# A nanobody against an ACB domain-containing protein

The target is a eukaryotic ACB domain-containing protein: MPSAAFETAAAEVKKFKTTPNNDELLKLYGLFKQAKEGDSKNDKPSVFDPRARAKWQHWEDLKGTLPAEAETQYIALVEELKPKYT

The starting nanobody, numbered sequentially rather than by an antibody scheme: QVQLVESGGGLVQPGGSLRLSCAASGFNFSMYTMAWFRQAPGKEREGVSWLKSIDGSTTYVDSVKDRFTISRHNANNTVYLQMNMLKPEDTAIYYCAAGFFQFDPDNEEEYDYWGQGTQVTVSS

The two are predicted to dock like this:
């Protein structure tokens, strides 16, 4: 069950005024998925969809990370990004 | 107050073309995957085309590939679906949807916002 702090951090990302770069977005995506769902059960996407492969890879790389640890990392990343994008 | 407003549906003969529009307001358009879904009579709603937020890439379900083109016009916050070489099996209600990039926006349950739908009918 995601914590209130995690949910607050996720809401803050939706309020960003400008868009983070691709690396930052992929990090946010991977940590969010690991925190919400744990280890990925998805197969590696097609070579014809490189964005789906990048998203999958950032989540897959967190395999074994506890959801609570992923929440902590996600919250920290959002706090780091807020001054740049709000 | 987020709004997605679709337009451009109608009746068209096989082989014809239609351009659907989805005007969006009330959110940071660039952080959302914009998608078109459709629901044919008696079938489950299915994804058709996606315009991803991170890199602007486009994806299509195989049955519409090379016939449909999704695009966006940032100045007016509008997403388009150009539908060419239309077939009777393309007959459906078409919905515009917006999903935040952190979810898996291929799944209907991951979309935050939905338009009302616009009917497309391909019939002689």

All structures and binding changes here are a computer model's predictions, not measurements.

## Contacts across the three loops

Round 1 changes D to Y at position 112 in the nanobody's CDR3, where aspartate forms a salt bridge with the target's K14. Predicted binding is weaker. The model cannot place the mutant with confidence, and losing the charge opposite the lysine may be why. The starting design remains the template for further mutations.

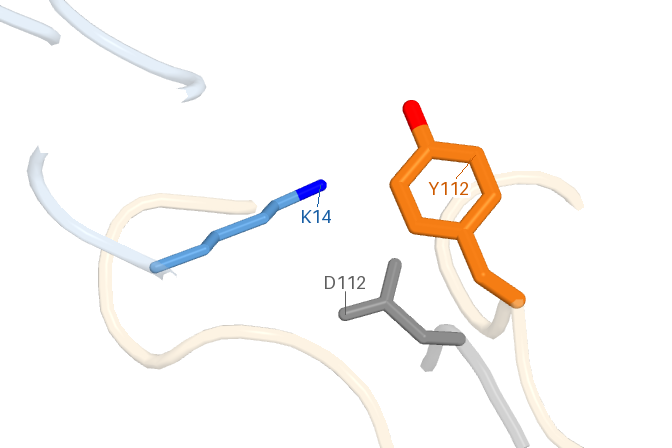
D to Y at position 112 near K14, with the old side chain gray, the new one orange and the target blue. In every panel, a dashed line is a polar contact in that particular model; only those that persist from model to model count as bonds in the text.

Round 2 combines S to T at position 30 (CDR1), D to E at position 55 (CDR2) and F to Y at position 101 (CDR3). On the target, the serine hydrogen-bonds to T19, the aspartate rests against R51, and the phenylalanine touches L25, L28 and Y29. The modelled interface improves greatly, making this the new template.

Y101 still touches the target's L25, now hydrogen-bonds to its backbone, and uses its own backbone to bond with the target's K55. T30 leans on T19 without the hydrogen bond. E55 stays against R51, though the nanobody's E55 and E110 now sit near like charges, the target's D49 and E37. The tyrosine's bonds could explain the gain, but the three effects cannot be separated.

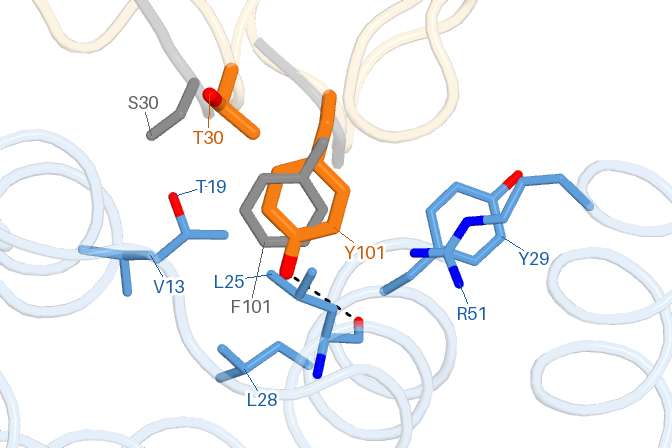
F to Y at position 101 and S to T at position 30, with the target's T19, L25, Y29 and R51.

Round 3 tries I to Y at position 54, a CDR2 residue touching the target's L25. By the model, this variant is far less likely to bind, and it is dropped. No reliable pose emerges, so there are no contacts to explain the result.

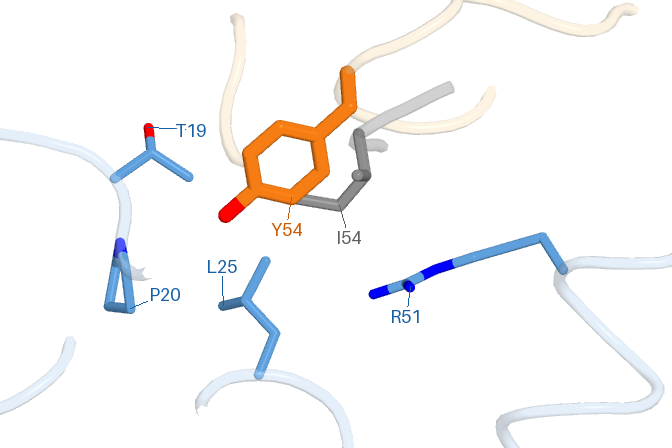
I to Y at position 54, laid onto the earlier pose near the target's L25 and R51.

## CDR3 beside the target's F32 and K14

In round 4 the mutation is F to Y at position 103, whose ring lies against the target's F32. This is computed to be favorable and enters the template. The ring contact persists, while the nanobody's E55 gains a salt bridge with R51 and its E110 no longer sits near the target's E37. The benefit may come indirectly, from better charge pairing elsewhere.

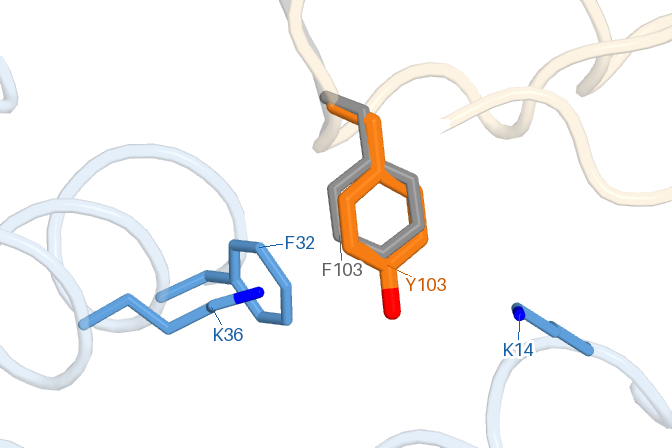
F to Y at position 103, with the target's K14, F32 and K36.

Round 5 makes Q to Y at position 102. The glutamine touches the target's F32 and Y74 and hydrogen-bonds to the latter. The change is predicted to weaken binding, so glutamine stays. Tyrosine keeps those interactions and also reaches the target's L28 and Y29, leaving the loss unexplained. More contact need not mean a better fit.

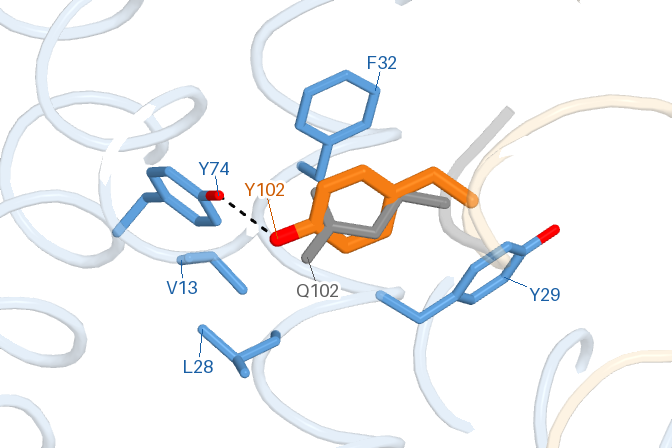
Q to Y at position 102, among the target's L28, Y29, F32 and Y74.

Round 6 puts D to E at position 112, lengthening the acid paired with the target's K14. Predicted binding is essentially unchanged, and the template keeps aspartate. Glutamate makes the same salt bridge, suggesting that charge matters more here than length. Elsewhere, the nanobody's I54 leaves the target's R51, and its E55 switches partners from R51 to K55.

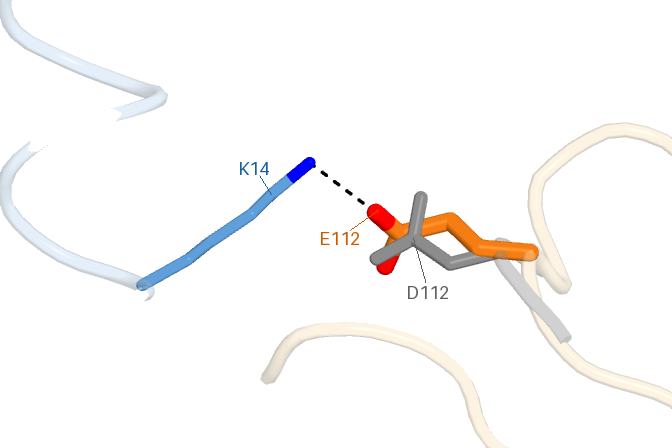
D to E at position 112, beside the target's K14.

## CDR1 and the target's T19 loop

Round 7 brings M to N at position 31, where methionine lies across the target's T19 and P20. The modelled interface deteriorates sharply, and methionine is retained. Asparagine hydrogen-bonds to T19 but gives up the packing. The nanobody's Y101 also loses its bond to the L25 backbone, and its E110 again approaches the target's E37. A short polar group probably cannot replace a flexible, greasy chain against proline.

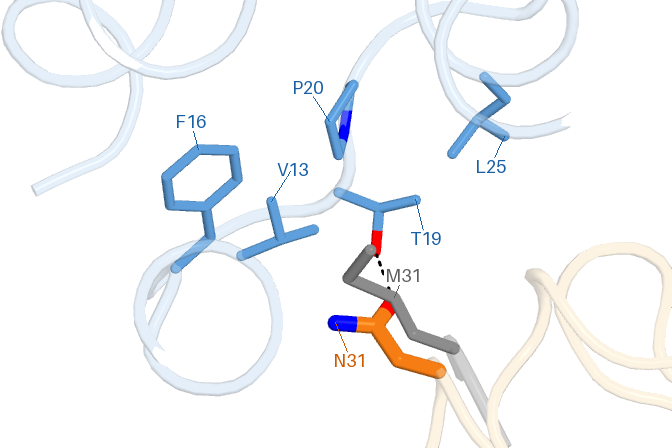
M to N at position 31, with the target's F16, T19, P20 and L25.

For round 8, the mutation is N to R at position 28, an asparagine hydrogen-bonded to the target's T19. The model rates this design less likely to bind, so it is set aside. Arginine instead lies along the target's K17 and bonds to its backbone. Trading a short link to T19 for a long, positive chain beside a lysine may be a poor exchange.

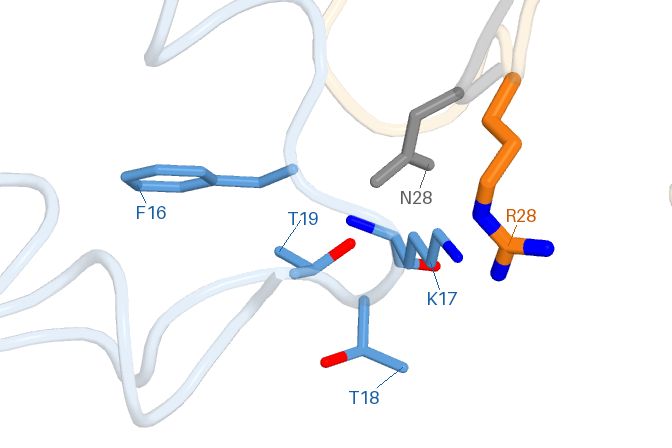
N to R at position 28, by the target's K17 and T19.

## The helices bearing the target's F32 and L25

Round 9 tests Y to D at position 103, the ring resting on the target's F32. Predicted binding is much weaker, and tyrosine stays. Aspartate gains a hydrogen bond to the target's Y29 and a salt bridge with K33, but the pose shifts. The nanobody's I54 and E55 find new neighbors, and both the E55 bridge to R51 and the Y101 bond to L25 disappear. A ring against F32, which phenylalanine and tyrosine both supply, seems to hold the nanobody in place.

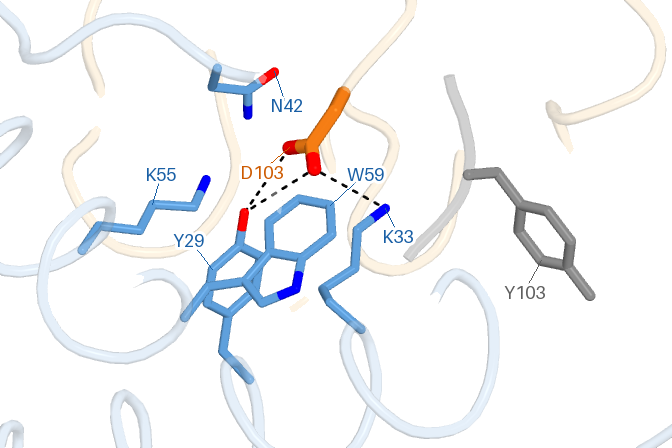
Y to D at position 103, with the old binder laid onto the new pose near the target's Y29 and K33.

Round 10 returns to I to Y at position 54, where isoleucine now touches the target's L25 and R51. The mutation is predicted to strengthen binding and is carried forward. Tyrosine spreads over the target's N22, L25, L26, R51 and K55, and its backbone hydrogen-bonds to R51. The neighboring E55 leaves R51 to touch the target's A52 and form a salt bridge with K55.

The broad ring plausibly suits this surface of leucines and long side-chain stems. Yet the template differs from that of round 3 only at position 103, so the prediction appears sensitive to context.

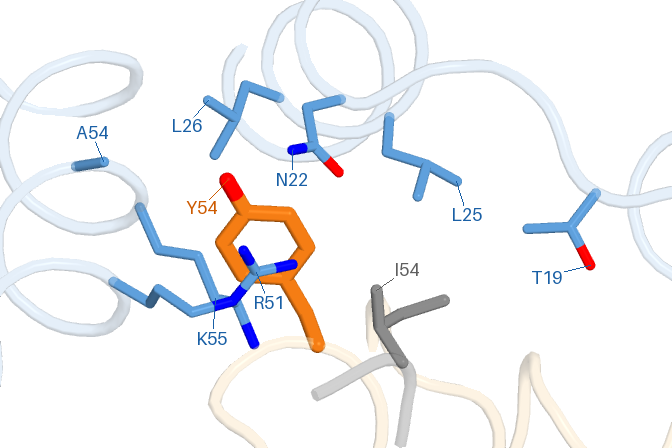
I to Y at position 54, with the target's N22, L25, L26, R51 and K55.

Round 11 combines Y to I at position 54, Y to F at position 101 and N to S at position 107. The first tyrosine covers the target patch just described, the second bonds with the target's L25 and K55, and the asparagine has no lasting contact. Together they are computed to be strongly unfavorable, and none is kept.

I54 retains the backbone bond to R51 but otherwise touches only the target's Y29 and K55. F101 meets the target's L25, L28 and Y29 without hydrogen bonds, S107 makes no lasting contact either, and the nanobody's E110 loses a salt bridge with K36. Undoing round 10 probably contributes, though each mutation's share is unknown.

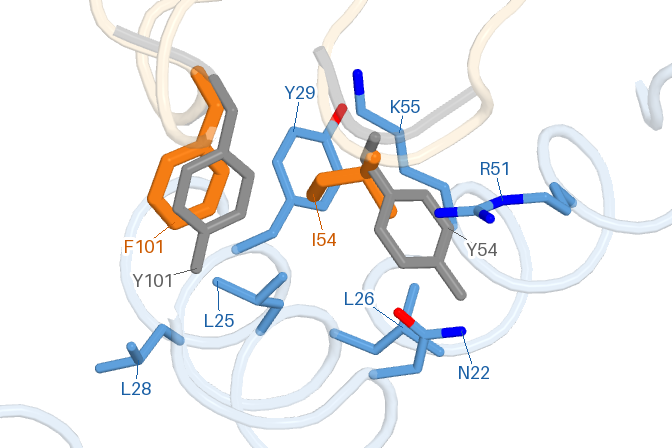
Y to I at position 54 and Y to F at position 101, with the target's L25, Y29, R51 and K55.

## CDR3 along the target's K14, K36 and L25

Round 12 changes F to L at position 100, whose ring sits against the target's V13 and K14. The design is much less likely to bind, by the model, and is discarded. Leucine only grazes those residues, and the pose moves, pulling the nanobody's Y54 off the target's L26 and R51 toward T19 and N21. Being hydrophobic is apparently not enough without the ring's reach.

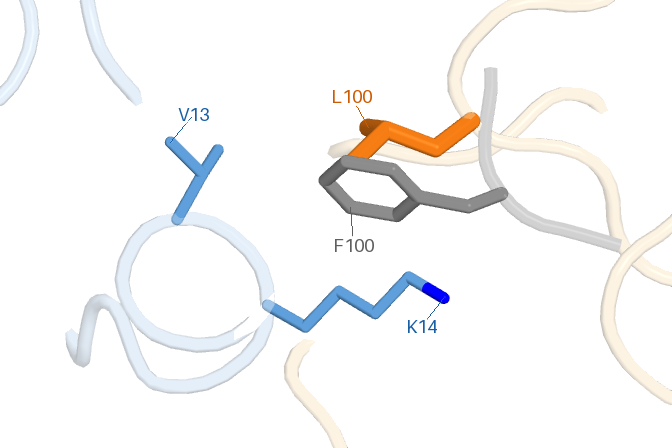
F to L at position 100, beside the target's V13 and K14.

In round 13, E to Y at position 110 replaces an acid salt-bridged to the target's K36. Predicted binding holds about level, and the template is unchanged. Tyrosine finds no consistent partner, so this bridge seems to contribute little.

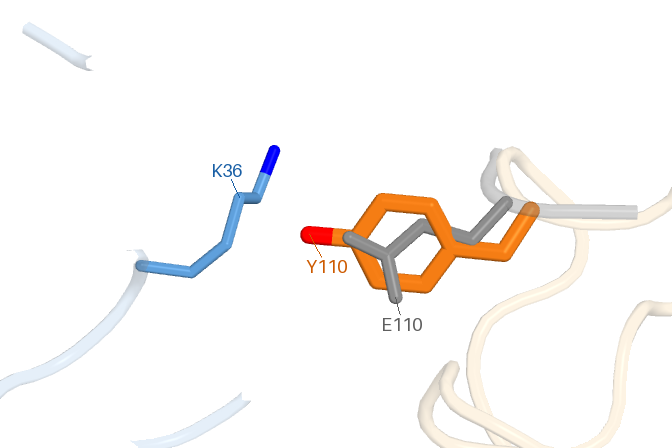
E to Y at position 110, near the target's K36.

Round 14 introduces Y to L at position 101, the residue hydrogen-bonded to the target's L25 and K55. This is predicted to weaken binding greatly, so tyrosine remains. The model finds no convincing placement, perhaps because leucine has neither the ring nor the hydroxyl that reaches the L25 backbone.

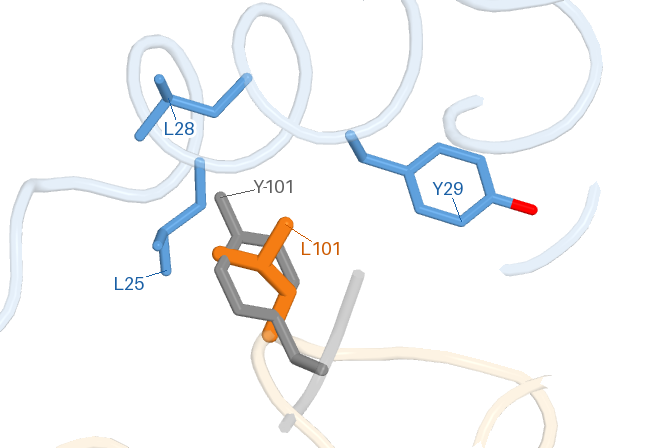
Y to L at position 101, with the target's L25, L28 and Y29.

Round 15 tries Y to H at position 101, starting from the same contacts with the target's L25 and K55. The modelled interface deteriorates markedly, and the template stands. Histidine settles against the target's L28, F32 and Y74, hydrogen-bonding to Y74 while losing tyrosine's links. A smaller polar ring seems unable to fill the same role.

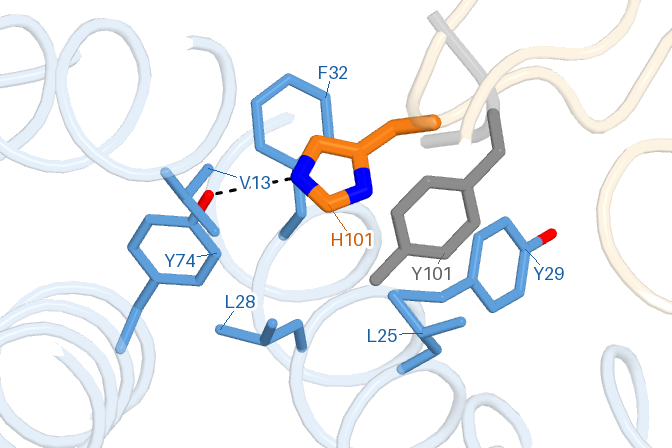
Y to H at position 101, among the target's L25, L28, F32 and Y74.

Round 16 makes F to R at position 100, the ring against the target's V13 and K14. The mutation is computed to be highly unfavorable and is not adopted. No dependable pose results. As with leucine the ring is gone, and a positive charge beside K14 may add repulsion.

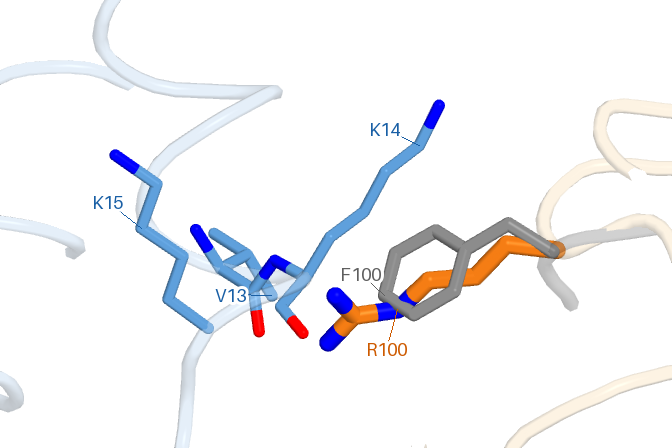
F to R at position 100, laid onto the earlier pose near the target's V13, K14 and K15.

## The whole interface

The best design comes from round 10 and differs from the start at T30, Y54, E55, Y101 and Y103. Its modelled interface is confident, and its predicted binding is far stronger than the starting nanobody's.

Its sequence: QVQLVESGGGLVQPGGSLRLSCAASGFNFTMYTMAWFRQAPGKEREGVSWLKSYEGSTTYVDSVKDRFTISRHNANNTVYLQMNMLKPEDTAIYYCAAGFYQYDPDNEEEYDYWGQGTQVTVSS

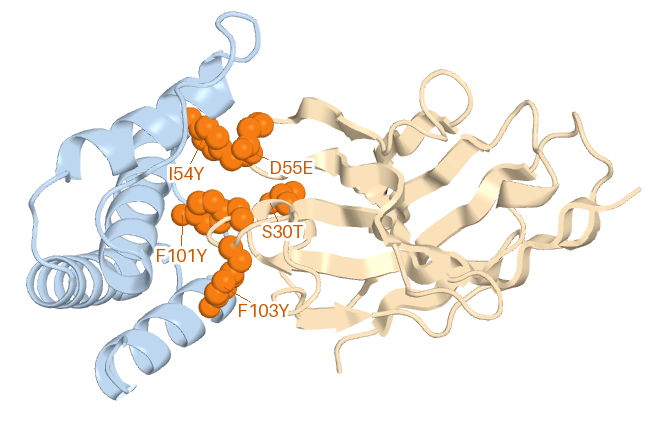
The final complex, with the target pale blue, the nanobody pale orange and the changed side chains as orange spheres.

The predictions favor a core of aromatic residues in the nanobody. Phenylalanine at 100 covers the target's V13 and K14, tyrosine at 101 bonds to the L25 backbone, and tyrosine at 103 rests on F32. Tyrosine at 54 covers the patch around L25 and R51, but is favored only with Y103 present.

Around that core, the model prefers methionine at 31 against the target's P20, asparagine at 28 bonding to T19, glutamine at 102 bonding to Y74, and either acid at 112 opposite K14. The nanobody's T30 and E55 belong to the favored design but are never tested alone, while its position 110 tolerates losing its charge.

The changes to avoid, by these predictions, are swapping the rings at 100, 101 or 103 for smaller or charged side chains, trading the packing at 31 for a hydrogen bond, and adding bulk at 28, 102 or 112.